Interviewer: The target is the HTH hxlR-type domain-containing protein from Theionarchaea archaeon DG-70.

Target sequence: MIGNEGEKDGMTGKRNKNFLKLLGSKGTADILLYLEEHGATQHKEFDLPISRFTLDERLRQLLKFGLITHRLTRENVKKEWYEITDAGRKTVKHLKRLIEISAPTKAGREDE

Starting nanobody sequence: QVQLQESGGGLVQAGGSLRLTCALSERNPRIKVYGWFRQPPGKEREFVASLITSFEITHYTDSVKGRFTISRDNAENTLYLQMNSLKTEDTAVYYCAASRWVLAVDASDFAYWGQGTQVTVSS

Backbone model:
């Protein structure tokens, strides 16, 4: 019990900061939207304007936070694919709302 | 490769209106953001307006809010910029742009550009 709660609190704060950094990172929203539109997607099928290195890094981070899942079968033909989770879909929904808040549609209200 | 073509520029008196049109050479569902940028005489290109297609969210630079409206025709793959209550400081070459990045904001986030159309607002 000694010291573990302090470490968990510090790691929870770092986890939250890292999650927010991921949401703002290049490619994150694009990957989530891609999976929402196309469903199960193999690694090679992502049609996004990002490098393979960036794609791999974002997929790793999205998996870590549970916004996507990765399936692999090893029967007679290897198949792998990514899918968006319920948490990933909720994240996209909230991300849209956050972007709307920053948008100037009705913030400068036309009272006329 | 997506090609963009602006039209509708010209000379207009202050207080007047113009509608700019940007035609894409083909329908491209991979475009996530359309944008308008402008380059005033002797100045760097600056952001004017954007439309995030999947969210239907628009964003405007402060100097044009309430006067300019970005929109698109879903069927014709065409982007518009309606410019009302024009001021002399709106004089610039206007460019339409497109991005495959859903969070594109700065000019560097846009990979597809038109050649520009001149808008001149006289007092």
């Amino acid at each position: 019990m000694i010291g573990n709660e302090g470490e968990k609190d510090g790691m929870t704060g770092k986890r939250n900061k890292n999650f927010l950094k991921l949401l703002g990172s290049k490619g994150t929203a694009d990957i989530l939207l891609y999976l929402e539109e196309h469903g199960a997607t193999q690694h090679k099928e992502f049609d996004l304007p990002i490098s393979r290195f960036t794609l791999d890094e974002r997929l790793r981070q999205l998996l870590k936070f549970g916004l996507i899942t990765h399936r692999l079968t090893r029967e007679n033909v290897k198949k792998e694919w990514y899918e968006i989770t319920d948490a990933g879909r909720k994240t996209v929904k909230h991300l849209k709302r956050l972007i709307e808040i920053s948008a100037p549609t009705k913030a400068g209200r036309e009272d006329e | 490769q997506v090609q963009l073509q602006e039209s509708g520029g010209g000379l207009v008196q202050a207080g007047g209106s113009l509608r700019l049109t940007c035609a894409l050479s083909e329908r491209n569902p991979r475009i996530k953001v359309y944008g308008w940028f402008r380059q005033p005489p002797g100045k760097e290109r600056e952001f004017v307006a954007s439309l995030i297609t999947s969210f239907e969210i628009t964003h405007y630079t402060d100097s044009v809010k309430g006067r300019f409206t970005i929109s698109r025709d879903n069927a014709e793959n065409t982007l518009y910029l309606q410019m009302n209550s024009l001021k002399t400081e709106d004089t610039a070459v206007y460019y339409c742009a497109a991005s495959r990045w859903v969070l594109a904001v700065d000019a560097s986030d846009f990979a597809y550009w038109g050649q520009g159309t001149q808008v001149t607002v006289s007092s």

All structures and binding effects here are computed, and would need confirming by experiment.

What happens with W101I in the binder's CDR3?

Designer: It is predicted to bind worse. W101 rests against target K26, P49 and I50, whereas isoleucine leaves no reliable model of the complex. The smaller side chain may give up surface contact without offering anything in return.

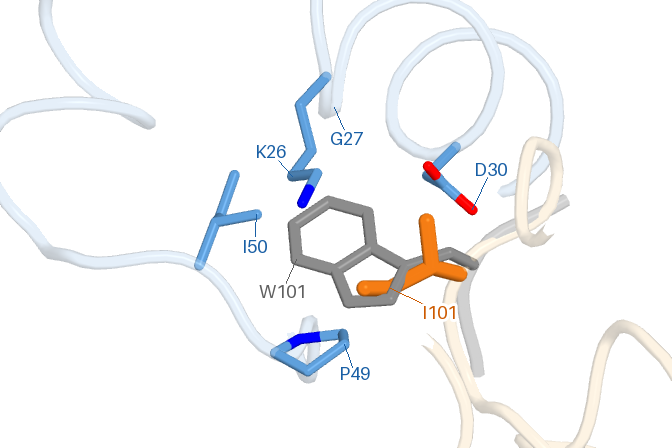
W101I, with the old side chain in gray, the new one in orange and target K26, P49 and I50 in blue. Dashes in these pictures mark polar contacts in a single prediction; the description keeps to bonds found in a majority of the models.

Interviewer: And F55D, in CDR2?

Designer: That comes out behind in the prediction, so the starting design remains the running best. F55 lies against target L33, K96 and I99. The candidate cannot be placed with confidence, but a carboxylate probably suits this largely nonpolar patch poorly.

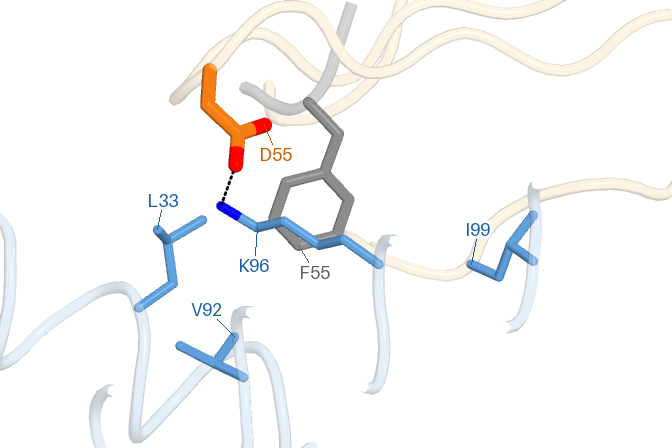
F55D beside target L33, V92, K96 and I99.

Interviewer: What about K32R in CDR1?

Designer: It is predicted to improve binding and becomes the running best. Both lysine and arginine form a salt bridge with target E37. Arginine's longer reach and broader charged group may give that pairing better geometry.

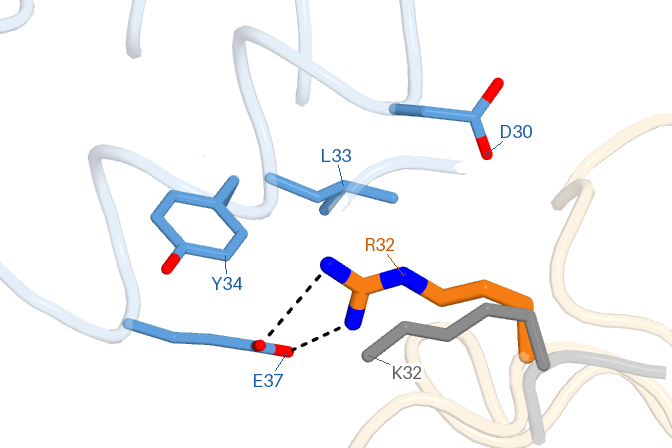
K32R near target L33, Y34 and E37.

Interviewer: How does F55W/W101E fare on top of that?

Designer: The pair is computed to be favorable and is carried forward. W55 keeps the contacts with target L33, K96 and I99, though not the one F55 makes with V92 in this background. E101 trades packing against target K26 and P49 for a salt bridge with K26. Elsewhere, binder R32 gains contact with target L33, and binder V102 stops packing against target D30. Neither replacement can take the credit alone.

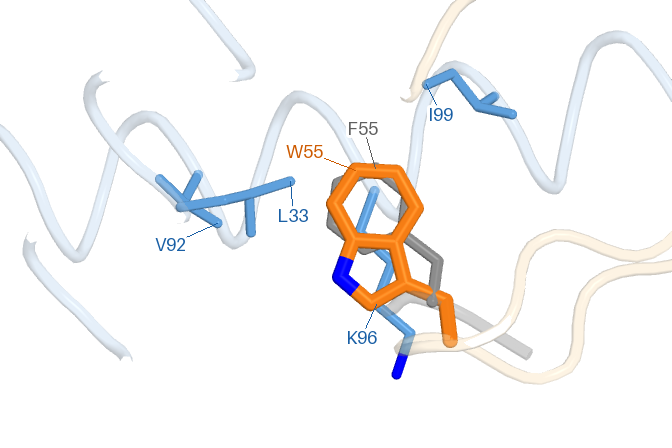
F55W among target L33, V92, K96 and I99.

Interviewer: What does R100Y do in CDR3?

Designer: It is predicted to impair binding severely. Binder R100 forms a salt bridge with target D47, hydrogen-bonds to its backbone and lies along D47, L48 and P49. Tyrosine retains only P49. A new hydrogen bond from binder H59 to target S102 and contact between binder L103 and target A29 apparently cannot compensate.

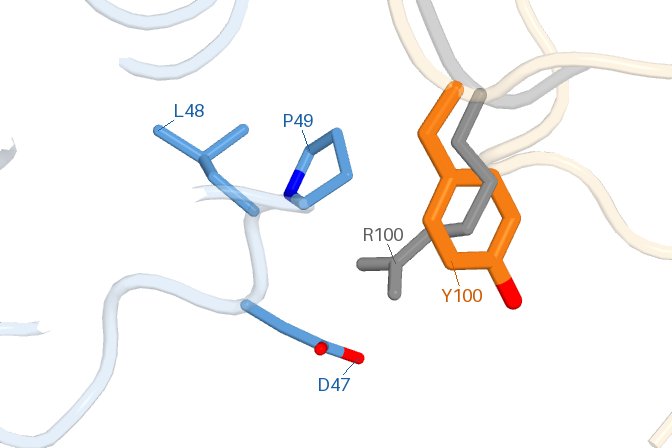
R100Y beside target D47, L48 and P49.

Interviewer: And R100W at the same position?

Designer: That is predicted to be neutral, and the running best keeps arginine. Tryptophan loses the bonds to target D47 but spreads across K26, G27, D30, P49 and I50. This wider packing may repay the loss in a way tyrosine's does not.

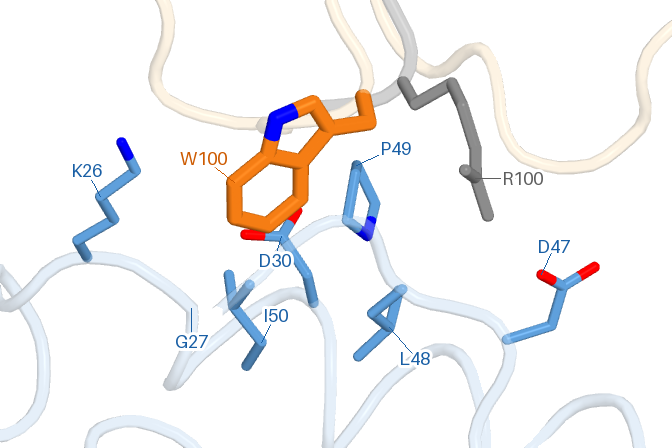
R100W with target K26, G27, D30, D47, P49 and I50.

Interviewer: Back in CDR1, what about R32G?

Designer: The candidate comes out far behind in the prediction. Glycine has no side chain to pair with target E37 or touch L33. Binder R30 switches its salt bridge from target D47 to E37, while binder S54 and W55 pick up target L33 and V92, respectively. That rearrangement seems a poor substitute for engaging both acidic residues.

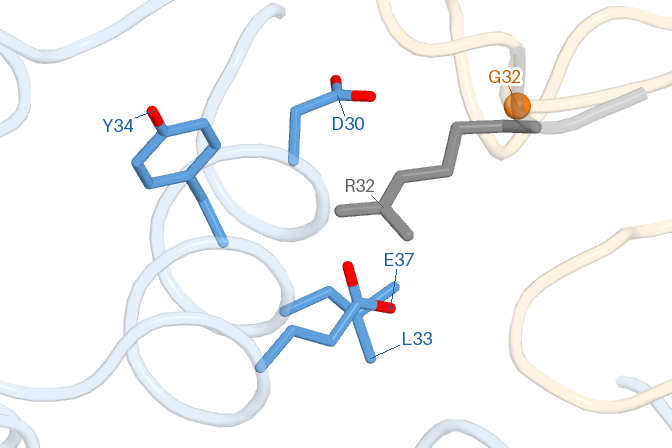
R32G near target L33, Y34 and E37.

Interviewer: How does S54G in CDR2 compare?

Designer: Predicted binding is essentially unchanged, and serine stays. S54 only grazes target E37, so there is probably little to lose when glycine makes no lasting contact. Binder R32 slips off target L33, while binder K65 and L103 gain target P104 and A29, respectively.

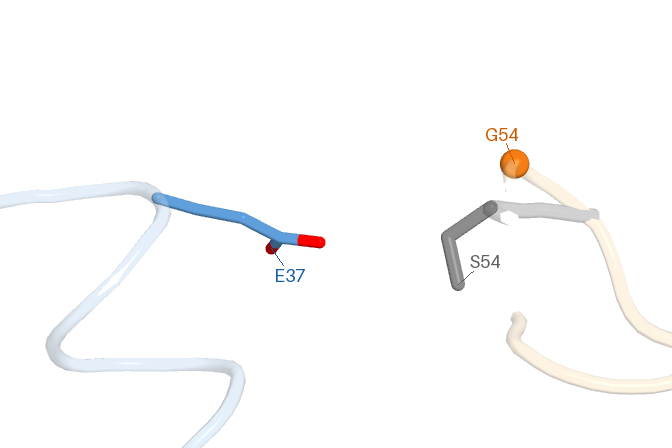
S54G beside target E37.

Interviewer: What comes of combining W55S/I57L/R100W?

Designer: The combination is computed to be strongly unfavorable, with no dependable bound arrangement. It alters W55 on the target's L33 patch, I57 against target I99 and E100, and R100 at target D47. Since R100W alone is predicted to be neutral, suspicion falls on the CDR2 replacements, especially the lost ring, but their effects are not separated.

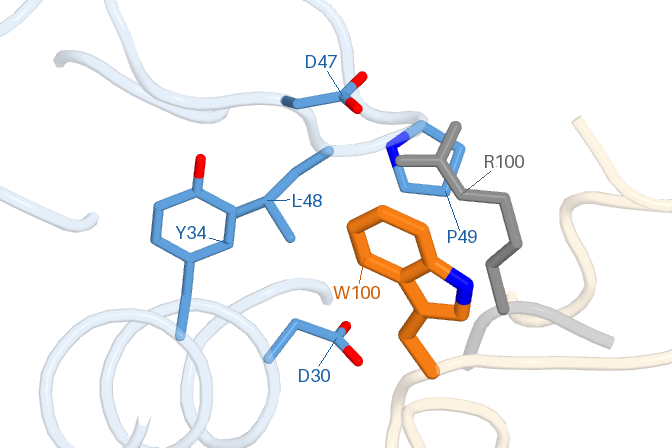
R100W near target D30, Y34, D47 and P49.

Interviewer: And W55Y by itself?

Designer: It is predicted to bind much worse. Tryptophan covers target L33, K96 and I99, while the tyrosine candidate's placement is uncertain. Phenylalanine is accommodated here in earlier designs, so the trouble may be tyrosine's hydroxyl meeting a nonpolar surface.

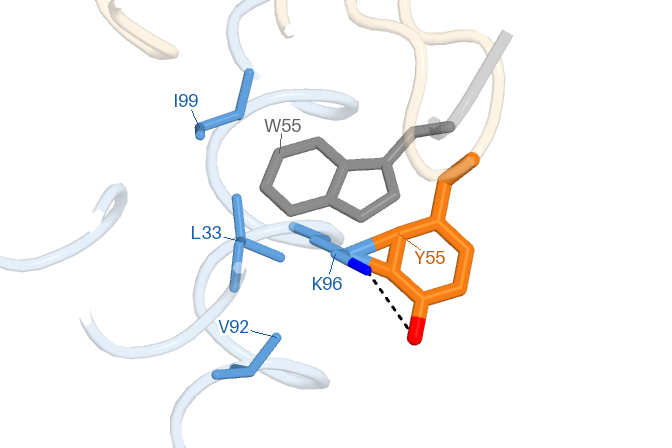
W55Y among target L33, V92, K96 and I99.

Interviewer: Further along CDR2, what about I57V/H59N?

Designer: Together they are predicted to be deleterious. The shorter valine keeps target E100 but loses I99. H59 sits against target A103, whereas asparagine merely brushes A103 and P104. Although binder K65 gains target P104, thinner packing along this stretch may explain the result.

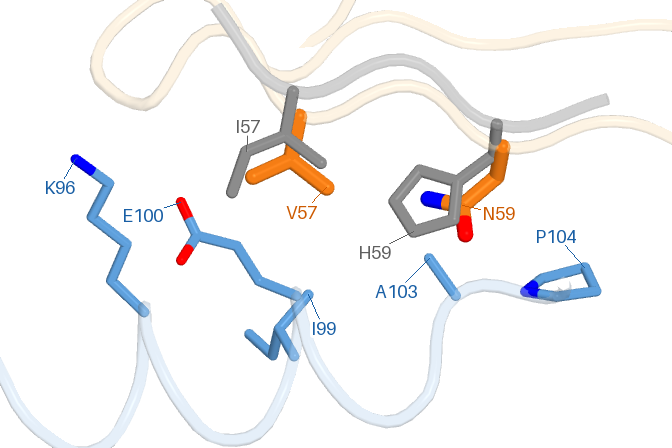
I57V/H59N alongside target I99, E100, A103 and P104.

Interviewer: What is the effect of E101D in CDR3?

Designer: It falls far behind in the prediction. Glutamate forms a salt bridge with target K26, but aspartate, one methylene shorter, loses it and sits near the negatively charged target D30. The same charge thus seems to go from attraction to repulsion through a change in reach.

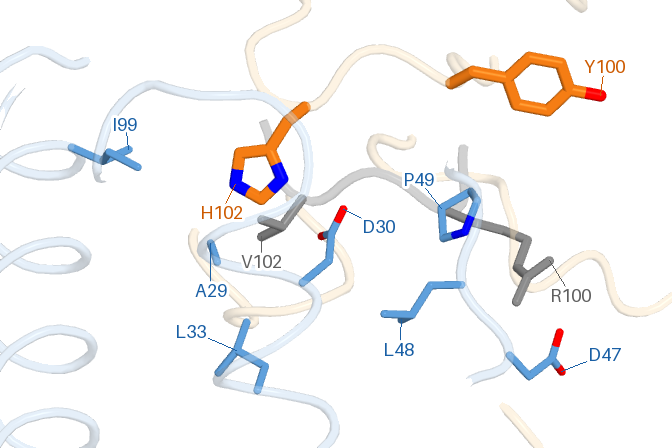
E101D with target K26, D30 and P49.

Interviewer: How does R32Y turn out?

Designer: It is predicted to be highly deleterious, and no convincing complex emerges. R32 touches target L33 and pairs with E37. Tyrosine offers bulk without positive charge, so, as with glycine, the missing salt bridge is a likely cause.

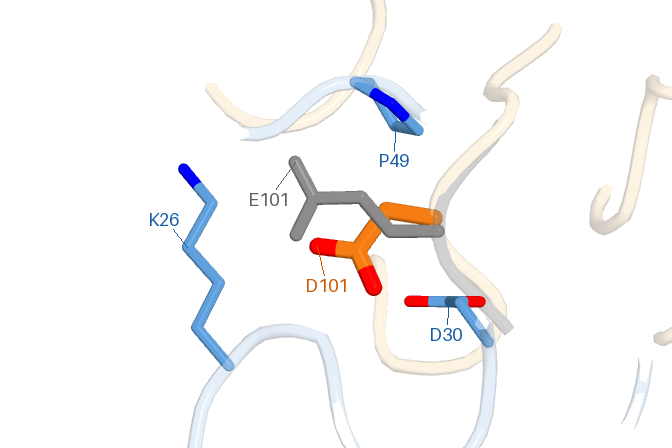
R32Y near target L33, Y34 and E37.

Interviewer: And I57R in CDR2?

Designer: Predicted binding is far worse. I57 nestles against target I99 and E100, and the arginine candidate has no trustworthy placement. Despite the nearby glutamate, this spot seems to prefer compact hydrophobic packing to a long, charged side chain.

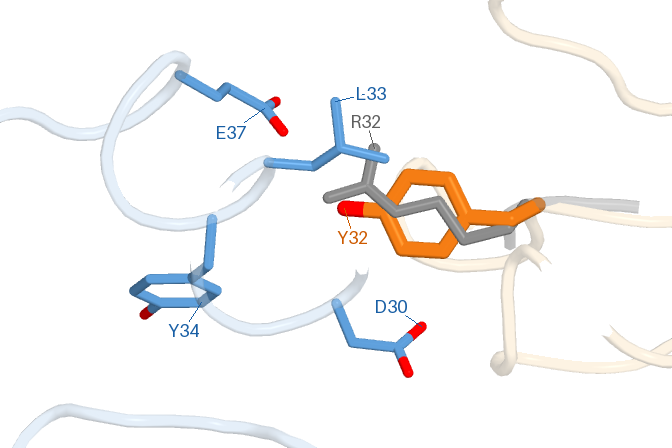
I57R beside target K96, I99 and E100.

Interviewer: What does S54K do?

Designer: It comes out ahead in the prediction and joins the running best. Where serine hardly reaches target E37, lysine forms a salt bridge with it and leans against L33. Binder K65, in the framework, also gains target P104. A second positive partner for E37, alongside binder R32, plausibly accounts for the gain.

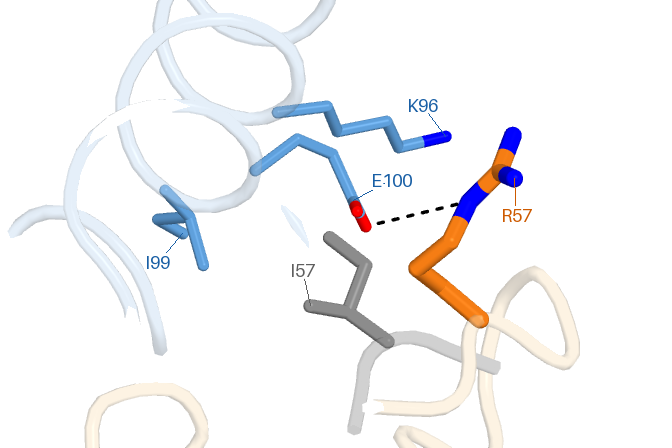
S54K near target L33, E36 and E37.

Interviewer: From there, how does R32G/R100M fare?

Designer: It is computed to be very unfavorable, leaving the binding arrangement unresolved. The replaced arginines form salt bridges with target E37 and D47, which neither glycine nor methionine can make. R32G alone carries a large predicted penalty in the earlier background, so methionine's share is unknown.

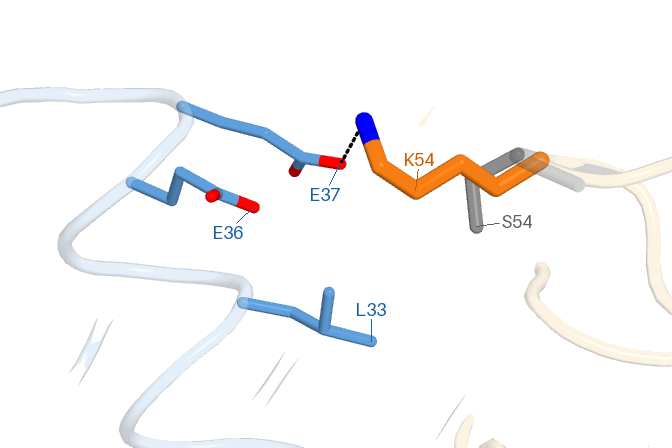
R32G/R100M with target L33, E37, D47 and P49.

Interviewer: What about K54A?

Designer: That is predicted to impair binding, so lysine stays. Alanine still touches target L33 but cannot pair with E37, which suggests that the charge matters. Binder R32 also loses target L33, while binder R30 gains target Y34.

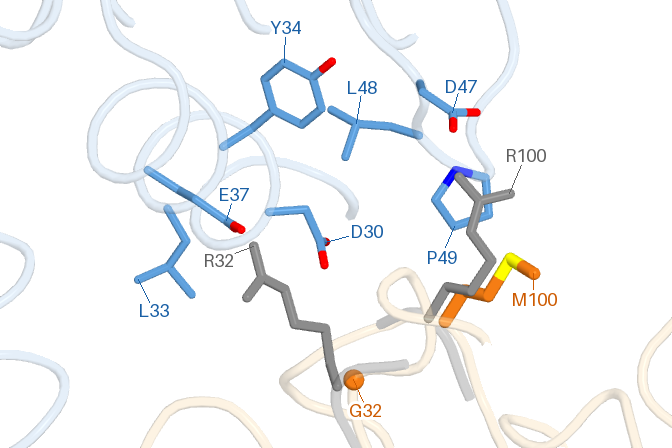
K54A beside target L33, E36 and E37.

Interviewer: And N28D/T53I/T58I, across CDR1 and CDR2?

Designer: This candidate is predicted to bind better and becomes the running best. Binder positions 28 and 53 make no persistent target contact before or after. T58 skims target A103 and P104, and I58 skims only A103. These contacts do not explain the gain, and no single replacement can be credited.

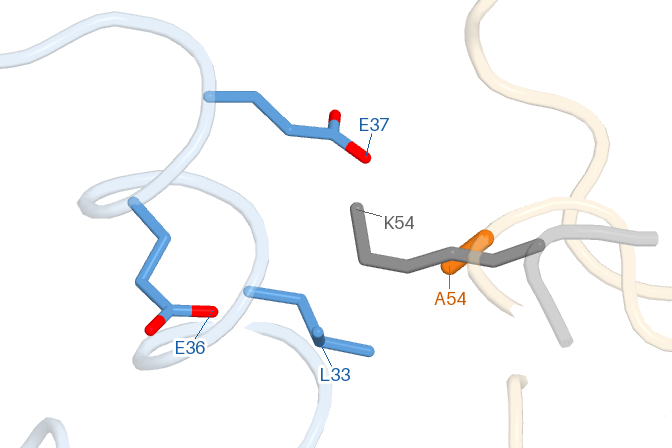
T53I/T58I with target K106.

Interviewer: Which design is best overall?

Designer: The one carrying N28D/K32R/T53I/S54K/F55W/T58I/W101E. It is predicted to bind far better than the start, and its interface is modelled with confidence.

Final sequence: QVQLQESGGGLVQAGGSLRLTCALSERDPRIRVYGWFRQPPGKEREFVASLIIKWEIIHYTDSVKGRFTISRDNAENTLYLQMNSLKTEDTAVYYCAASREVLAVDASDFAYWGQGTQVTVSS

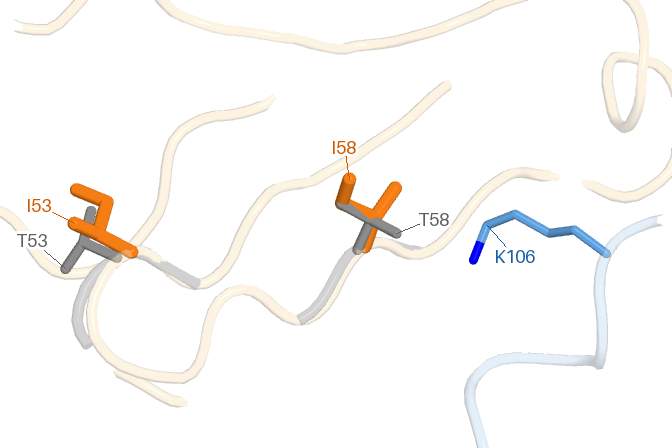

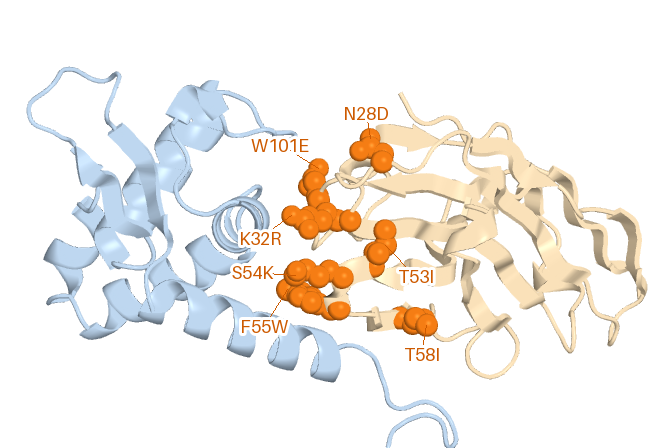

The whole final complex, with the target in pale blue, the binder in pale orange and side chains that differ from the start as orange spheres.

Interviewer: What does this target want from a binder?

Designer: The predictions favor well-placed charges around a hydrophobic patch. Binder R32 and K54 pair with target E37, binder R30 and R100 with target D47, and binder E101 with target K26. Tryptophan can stand in at binder position 100, apparently through broader packing.

For the nonpolar surface, they favor a large ring such as binder W55 against target L33 and K96, with binder I57 against target I99 and E100. Binder H59, V102 and L103 round out the modelled packing, and V102 adds a backbone hydrogen bond to target D30.

They argue against removing the positive charge at binder position 32 or 54, putting aspartate or tyrosine at 55, arginine at 57 or tyrosine at 100, and using isoleucine or aspartate at 101, where the favored side chain is an acid long enough to reach target K26.